Designing a Minibinder for Pyridoxal Phosphate Homeostasis Protein

E145, a glutamate on a target helix, is the residue to watch at this site: in the starting model, two binder arginines, R11 and R34, both pair with its negative charge. The target is pyridoxal phosphate homeostasis protein from Gammaproteobacteria, whose family helps cells manage their supply of vitamin B6 cofactor. Around E145 lie more acidic residues (E105, E139, E141), a few greasy or small ones (A101, I146, A148, G149), and R102, H188 and Y190.

Target sequence: MRITKNLQDLKQRISVACNEAGRNEHDVSVLAVSKRHSTDSIHEAAAAGLHSMGENYLQEALEKIPLFGPEIQWHFIGRIQSNKTRTIAENFQWVQTISTARIAERLSRQRPQGMDNLNVCIQVDTDNSGLHGGIRPAEAESLCEIIAGLPKLQLRGLMTIPPPSASREQQRQPFRHLRELYDQLVSHGYALDTLSMGMTDDLEAAIIEGSTMVRIGTALFGPRPL

The binder is an 86-residue minibinder. Its helices 1 and 2 and the loop between them provide most of the contacts.

Starting design: MDAESEQIIQRLERILRLLETVKDDETIDFLMARFEQLLQQFRRRNGRGGRNRRVRRAIRRYRRLRRRYESRGGHFNFDEWARRHR

Computed backbone of the complex, before any changes:
């Protein structure tokens, strides 16, 4: 099975990076980025032991989510439109792309009363590029405090998508900045356990800097079917 | 004083530091709402809290920050805010 082999190769990369960093490989989880991949591919990933799926596009995700049971944890990792927050709050277990108090408040208010708390990460723009969204680092603690006061949300940590870089040393810089912010927030009393950072081309740099969750698409699923 | 009450006081003090630097009115409104929620929680556990020096100092500092916000055109009412954000 193609996904099983790709996952074994990915786990080897994670194991090597964790060993170099002096970390336990079980401290790094894999989010399978399933955007534009078939439900058959998601079933194969689940059979291989991957139960966390990341989706960037809400309409595509809504077609997939009802076809799977509660064992799948769905992460919304796309841009949040304010008029879509109710649908996101009703269908996902994680949202990793919060960058404003208004979006956080809407998700809190719109999370159904009978569901578990929505797990959330704050997306941070560590390089001030503006390319992928995110709050400025200096403003992150205010948003943490605001989320801590909102019912039906559970703040889990931080997320970033830095621009691509060729060298591992350059790749590490934005991840180090996110980790330093994370450590500062933990020292201020926020109970964080998640650093969502690192993708196929930079996961080693992210693991060295303390990533707890890498987001992997093509390396797991292969090229998109036509 | 118990550990939960100490944590509330630490959160109150942290919010005041955040309010010193935040410029965005919507964020200020959310932080002021958080401060008042935590103060209510403290009072439920400890009564009005008139003898706690850190809480008295935090309330005085909060009132100064709130007056400055209002003097520059800001507007915050906790009951109105809570109604809009139920």
């Amino acid at each position: 099975m193609r996904i099983t082999k790709n996952l074994q190769d990915l786990k080897q990369r994670i194991s090597v990076a964790c060993n170099e960093a002096g970390r336990n490989e079980h401290d790094v989880s894999v989010l399978a980025v399933s955007k534009r991949h078939s439900t058959d591919s998601i079933h194969e990933a689940a059979a291989a032991g991957l139960h966390s799926m990341g989706e960037n596009y809400l309409q595509e995700a809504l077609e997939k989510i009802p076809l799977f049971g509660p064992e799948i944890q769905w992460h919304f990792i796309g841009r949040i439109q304010s008029n879509k927050t109710r649908t996101i709050a009703e269908n996902f277990q994680w949202v990793q792309t919060i960058s404003t108090a208004r979006i956080a408040e809407r998700l809190s208010r719109q999370r159904p009363q009978g569901m578990d708390n929505l797990n959330v990460c704050i997306q941070v723009d560590t390089d001030n590029s503006g390319l992928h969204g995110g709050i400025r680092p200096a403003e992150a603690e205010s948003l943490c405090e605001i989320i801590a006061g909102l019912p039906k949300l559970q703040l889990r940590g931080l997320m970033t998508i830095p621009p691509p870089s060729a060298s591992r040393e350059q790749q590490r810089q934005p991840f180090r900045h996110l980790r330093e912010l994370y450590d500062q927030l933990v020292s201020h009393g926020y109970a964080l356990d998640t650093l969502s950072m690192g993708m196929t081309d930079d996961l080693e740099a992210a693991i060295i800097e303390g990533s707890t969750m890498v987001r992997i698409g093509t390396a797991l699923f292969g090229p998109r079917p036509l | 004083m118990d550990a939960e009450s100490e944590q509330i006081i630490q959160r109150l003090e942290r919010i005041l530091r955040l309010l010193e630097t935040v410029k965005d009115d919507e964020t200020i409104d959310f932080l002021m709402a958080r401060f008042e929620q935590l103060l209510q929680q403290f009072r439920r556990r400890n009564g009005r809290g008139g003898r706690n020096r850190r809480v008295r100092r935090a309330i005085r500092r909060y009132r100064r920050l709130r007056r400055r916000y209002e003097s520059r055109g800001g507007h915050f009412n906790f009951d109105e805010w809570a109604r809009r954000h139920r």

Every structure here is modelled, and every verdict on binding is a computed estimate, not a measurement. Each trial is compared with the running best, which changes only when a trial outperforms it.

Trial 1. Q: What do the substitutions L18Y (helix 1) and F30I (helix 2) do together?
A: The pair underperforms in silico, so the start remains the running best. L18 lies against target E141, and F30 against A101, E105 and I146. Neither replacement is placed reliably by the model. Isoleucine is smaller than phenylalanine and has no aromatic ring, which may leave that patch less well covered, but the trial cannot separate the two substitutions.

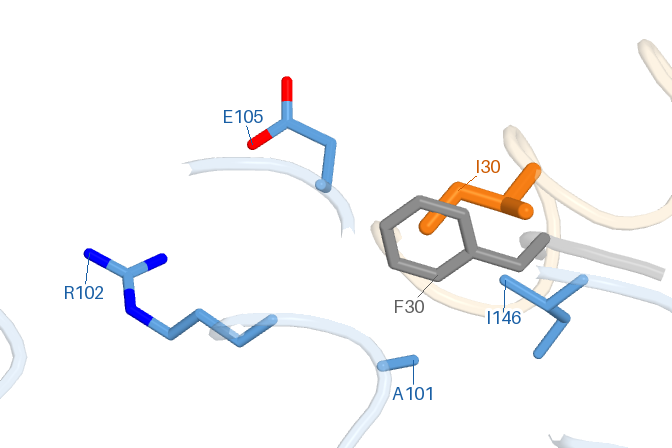
Close-up of F30I, with the old side chain gray, the new one orange, and target residues A101, R102, E105 and I146 blue. Each close-up shows one of several predicted models, with close polar atoms joined by dashes; some don't hold up in repeat predictions, and the text doesn't count them.

Trial 2. Q: What does K23Q do, in the loop between helices 1 and 2?
A: Computed binding stays about level, and the running best is kept. Neither K23 nor Q23 holds a steady contact with the target, which fits the lack of change.

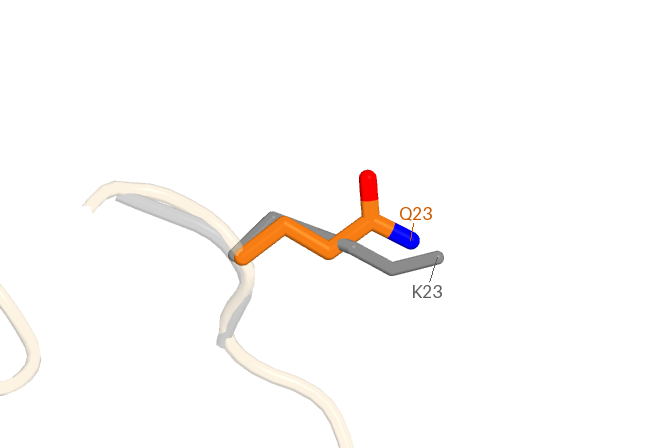
Close-up of K23Q; no target residue is close enough to be drawn.

Trial 3. Q: What does R34T do, on helix 2?
A: It scores below the running best, which stands. R34 pairs with target E145 and rests on A148 and G149, whereas T34 has no dependable position in the model. Threonine is short and uncharged, so it cannot replace the pairing with E145; whether that loss causes the drop is left open.

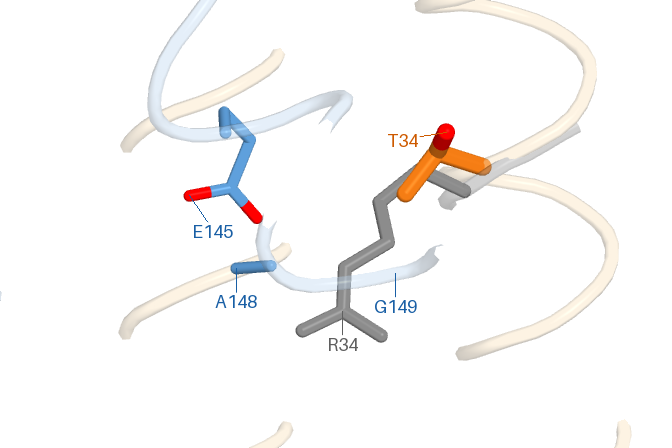
Close-up of R34T, with target residues E145, A148 and G149.

Trial 4. Q: What do T27I (helix 2) and S71A (helix 3) do together?
A: Computed binding goes up, and this design becomes the running best. T27 only grazes target S142 and I146, while I27 lies against E139. S71 is away from the target before and after. F30 also gains contact with R102, although R14 loses E141 and H188, and binder D24 now sits near E139, negative beside negative. Isoleucine's larger greasy surface may help, but S71A came with it, so the credit is unassigned.

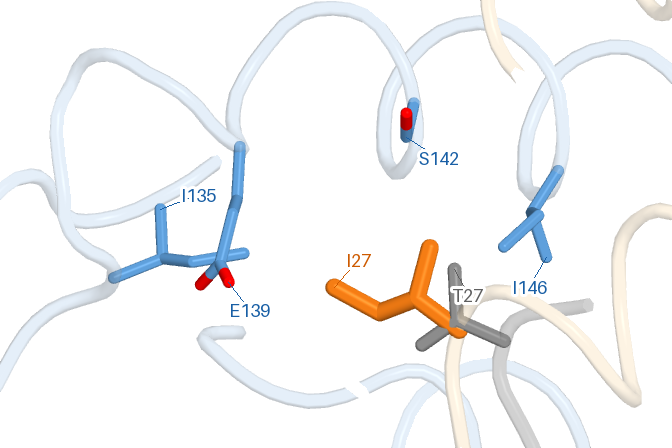
Close-up of T27I, with target residues I135, E139, S142 and I146.

Trial 5. Q: What do R14F (helix 1) and R86D (the tail) do together?
A: The modelled interface deteriorates greatly, and the running best stands. R14 now pairs with target E145 and lies on Y190; R86 is only loosely near R109. Neither new side chain is confidently placed. Phenylalanine has no charge to offer E145, a likely part of the loss, though R86D may contribute.

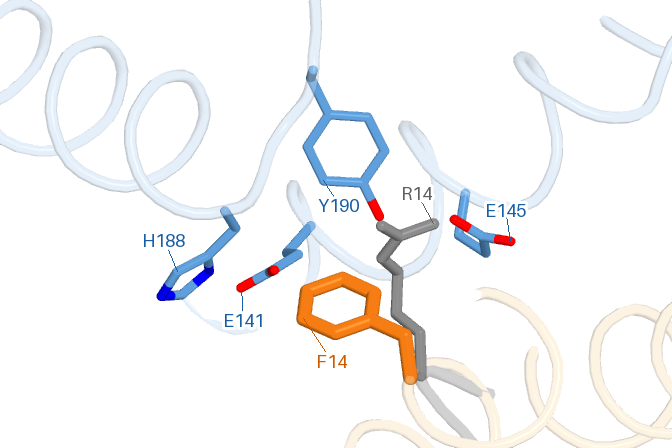
Close-up of R14F, with target residues E141, E145, H188 and Y190.

Trial 6. Q: What do I15R (helix 1) and D24H (the loop) do together?
A: This is a far poorer predicted binder, and the running best is unchanged. I15 rests on target E145, and D24 sits near the like-charged E139; the model settles on no clear position for either replacement. Arginine could in principle pair with E145, so charge does not explain the result. Perhaps its length suits this spot poorly, but the trial doesn't isolate it.

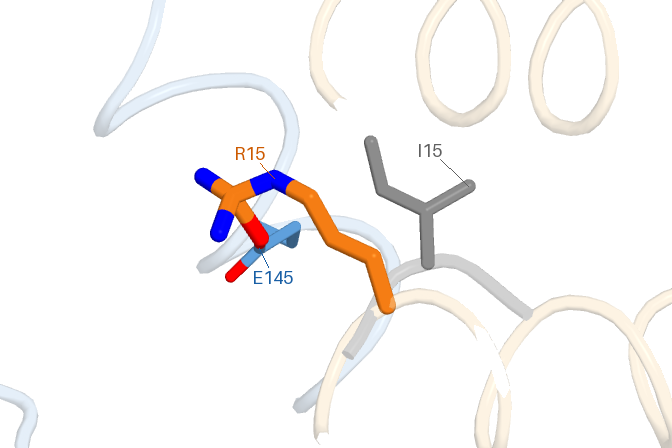
Close-up of I15R, with target residue E145.

Trial 7. Q: What do R11K and R14K, both on helix 1, do together?
A: They score below the running best, which is kept. Both arginines pair with target E145, and R14 also lies on Y190. K11 only skims E145, while K14 turns to hydrogen bond with the backbone of H188. Positive charge is preserved but both pairings go, so charge alone seems insufficient here. Lysine carries its charge on a smaller group than arginine does, which may matter.

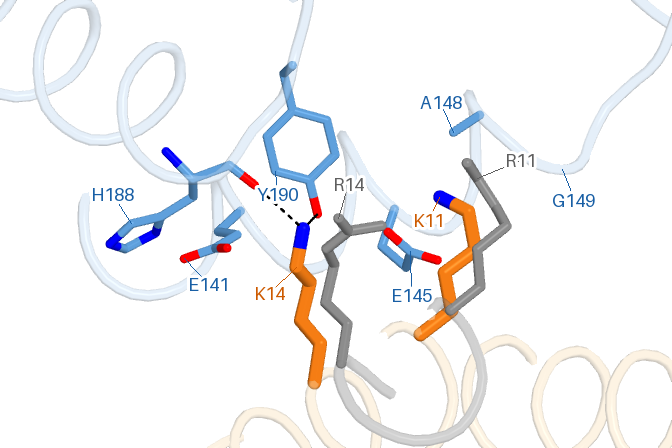
Close-up of R14K and R11K, with target residues E141, E145, A148, G149, H188 and Y190.

Trial 8. Q: What do E26P (helix 2) and H85K (the tail) do together?
A: Computed binding goes down, leaving the running best in place. E26 pairs with target R102, and P26 reaches nothing steadily; K85 keeps H85's contact with E105. Elsewhere, R14 switches its pairing from E145 to E141 and meets H188, and L18 loses E145. Proline has no charge to offer R102, a plausible cause, though H85K is not ruled out.

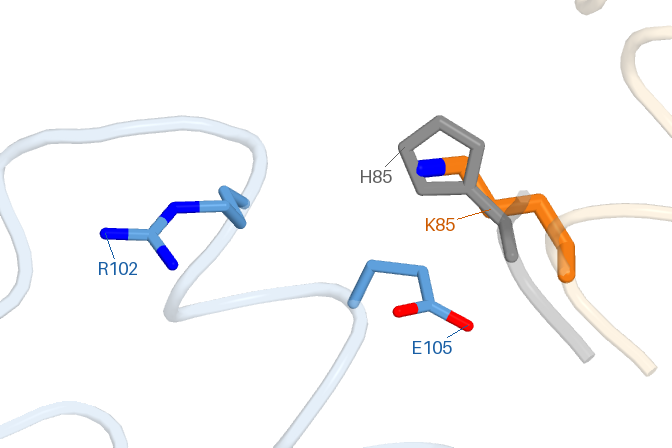
Close-up of H85K, with target residues R102 and E105.

Trial 9. Q: What does A82K do, on helix 4?
A: It outperforms the running best in silico and replaces it. Neither A82 nor K82 holds a steady contact with the target, so the contacts do not explain the gain.

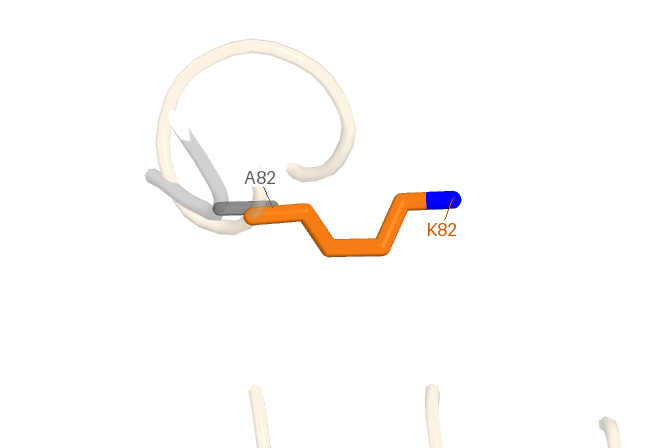
Close-up of A82K; no target residue is close enough to be drawn.

Trial 10. Q: What does D24N do, in the loop?
A: The result is about even, and the running best stays. D24 places a negative charge near target E139; N24 is neutral and only lightly touches it. E26 gains contact with A101 while L18 loses S142. Easing a like-charge clash sounds helpful, yet by itself it doesn't move the prediction.

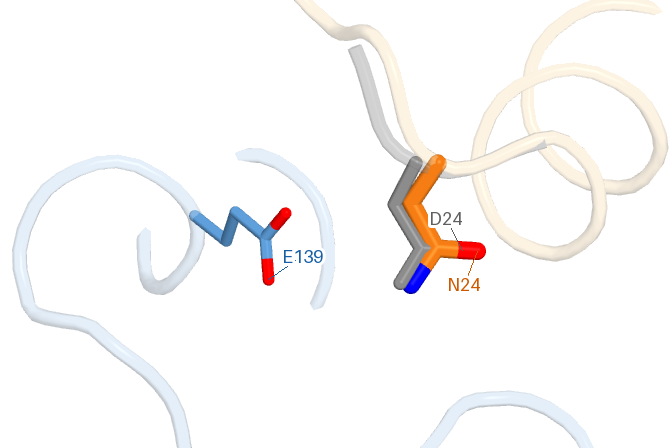
Close-up of D24N, with target residue E139.

Trial 11. Q: What do K23Q and D24N, neighbors in the loop, do together?
A: The modelled interface improves, and the pair joins the running best. Q23, like K23, has no steady target contact, N24 again only brushes E139, and L18 again loses S142. Each substitution is about neutral when tried alone, K23Q in an earlier background. The gain therefore belongs to the pair, and the contacts do not show why.

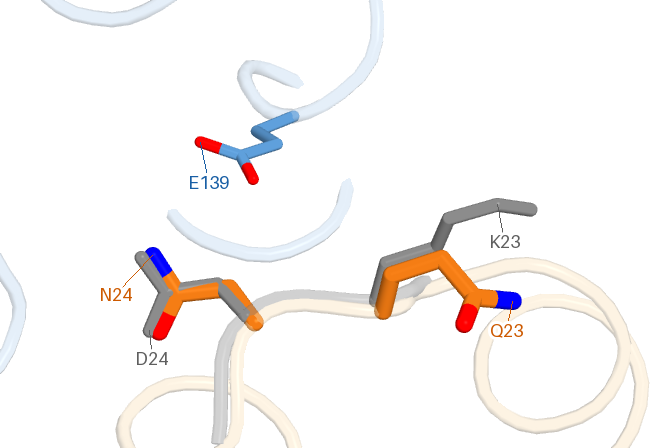
Close-up of D24N and K23Q, with target residue E139.

Trial 12. Q: What do V22S (the loop) and F30M (helix 2) do together?
A: The pair scores far below the running best, which stands. V22 merely grazes target S142, and S22 has no steady contact. M30 keeps A101, E105 and I146 but loses R102, even as E26's side chain gains a hydrogen bond to R102's backbone. Methionine is greasy but not aromatic, so the missing ring may matter.

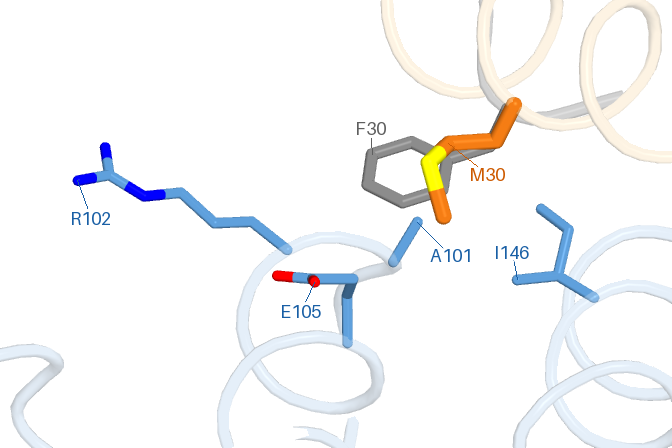
Close-up of F30M, with target residues A101, R102, E105 and I146.

Trial 13. Q: What does V22S do alone?
A: It is about as good a predicted binder as the running best, which is retained. S22 now hydrogen bonds with target E139, L18 gains S142, and I27 moves from E139 to I146. These shifts roughly balance in the prediction. Because V22S alone is neutral, F30M is the likelier source of the drop in trial 12.

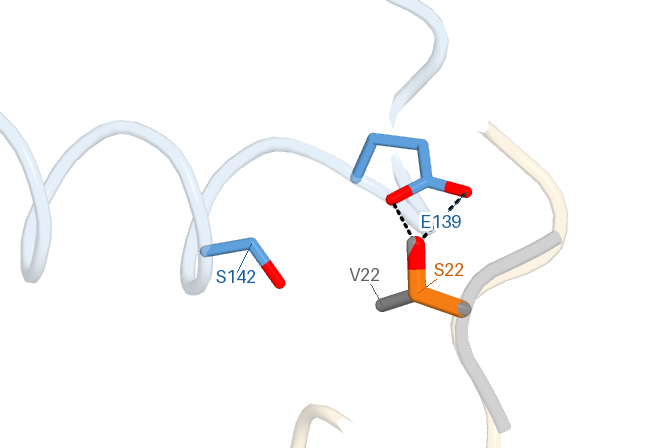
Close-up of V22S, with target residues E139 and S142.

Trial 14. Q: What do Q10T (helix 1) and F30M (helix 2) do together?
A: Computed binding falls steeply, and the running best holds. Position 10 has no steady target contact with either residue. M30 again keeps A101, E105 and I146 but loses R102, and R34's added contact with E145 does not make up for it. The repeat strengthens the inference that methionine is a poor stand-in for the aromatic ring.

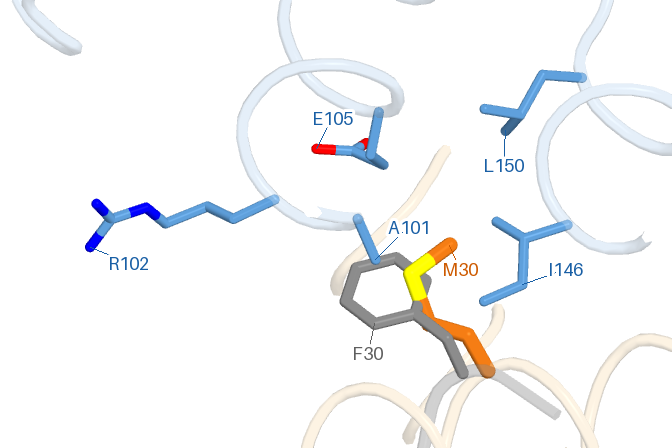
Close-up of F30M, with target residues A101, R102, E105, I146 and L150.

Trial 15. Q: What do L18N (helix 1) and R86I (the tail) do together?
A: They make a far poorer predicted binder, so the running best remains. L18 lies along target E141 and E145, while R86 is only faintly near R109. The model is unsure where either new side chain goes. Asparagine is polar and offers less greasy surface than leucine, a possible reason, with R86I's share unknown.

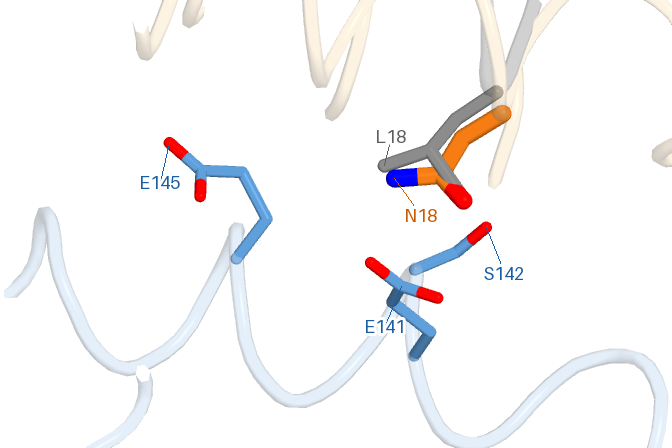
Close-up of L18N, with target residues E141, S142 and E145.

Trial 16. Q: What do V22S (the loop) and R44A (helix 2) do together?
A: They score level with the running best, which is kept. S22 finds no steady partner this time, and position 44 has none before or after. I27 trades target E139 for S142 and I146. Losing a side chain that touches nothing fits the flat result.

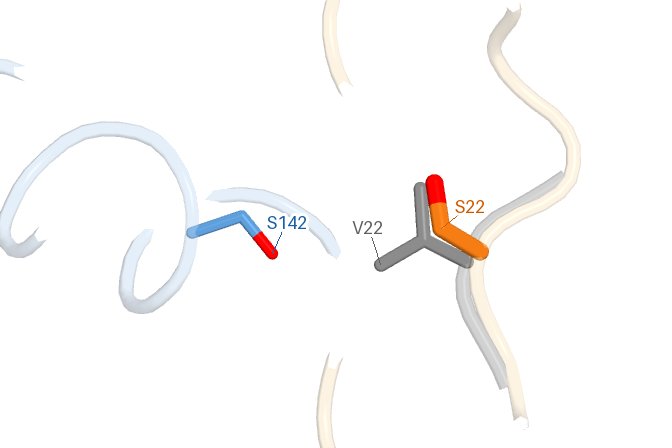
Close-up of V22S, with target residue S142.

Trial 17. Q: What do V22S (the loop) and R34A (helix 2) do together?
A: The pair outperforms the running best in silico and takes its place. R34 gives up its pairing with target E145 and its contact with G149, and A34 touches nothing steadily. In return, S22 hydrogen bonds with E139, as does Q23's backbone; R11's side chain bonds to E145's backbone, and L18 reaches S142. I27 loses E139, and L31 loses S142 and E145. V22S alone is neutral, so R34A, or the combination, probably matters. Alanine suits a helix better than threonine, which may be why it fares better than R34T did, though the backgrounds differ.

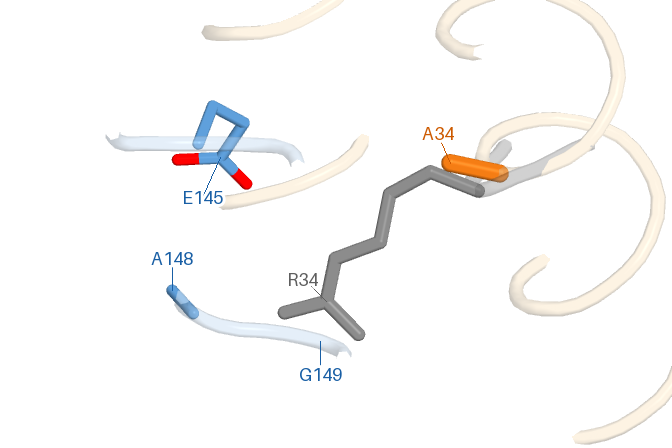
Close-up of R34A, with target residues E145, A148 and G149.

Trial 18. Q: What do R14N (helix 1) and L31Y (helix 2) do together?
A: The modelled interface deteriorates sharply, and the running best is unchanged. R14 pairs with target E145, lies on Y190 and hydrogen bonds to H188's backbone, while L31 rests on I146. Neither replacement has a trustworthy position. Asparagine carries no charge for E145, a likely factor, but L31Y may share the blame.

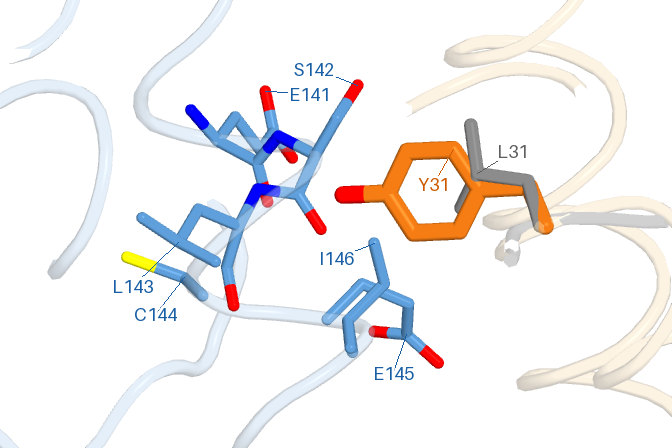
Close-up of L31Y, laid onto the earlier design's pose, with target residues E141, S142, L143, C144, E145 and I146.

The overall best is the design from trial 17. It carries V22S, K23Q, D24N, T27I, R34A, S71A and A82K, and is predicted to bind far better than the start.

Final design: MDAESEQIIQRLERILRLLETSQNDEIIDFLMAAFEQLLQQFRRRNGRGGRNRRVRRAIRRYRRLRRRYEARGGHFNFDEWKRRHR

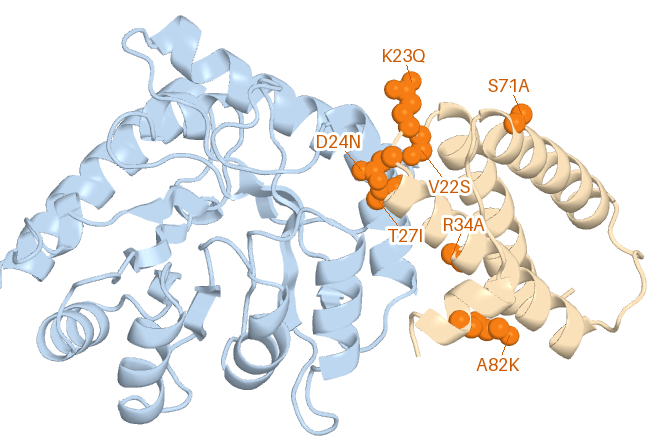
The whole final complex, target pale blue and binder pale orange, with the side chains that differ from the start as orange spheres.

What this target wants from a binder

The predictions favor arginine at binder positions 11 and 14, facing target E145. Lysine at both, or phenylalanine or asparagine at 14, scores lower, always with a second substitution present. Not every arginine near E145 is needed: alanine at 34 appears in the best design, although threonine there scores worse.

Position 30 favors phenylalanine against A101, R102, E105 and I146; isoleucine and methionine both accompany losses, and the case against methionine is the stronger. Greasy side chains are also favored at 15, 18 and 31, though arginine at 15, tyrosine or asparagine at 18, and tyrosine at 31 were each tested only in company. Isoleucine at 27 came in with a gain it shares with S71A.

At 26, glutamate suits R102, and proline is best avoided, with the same caution about its partner. Near E139, the loop at 22 to 24 does well with small or neutral polar residues; serine at 22 and asparagine at 24 are each neutral alone but belong to winning pairs. Finally, A82K shows that a substitution away from the interface can raise the prediction for reasons the contacts do not reveal.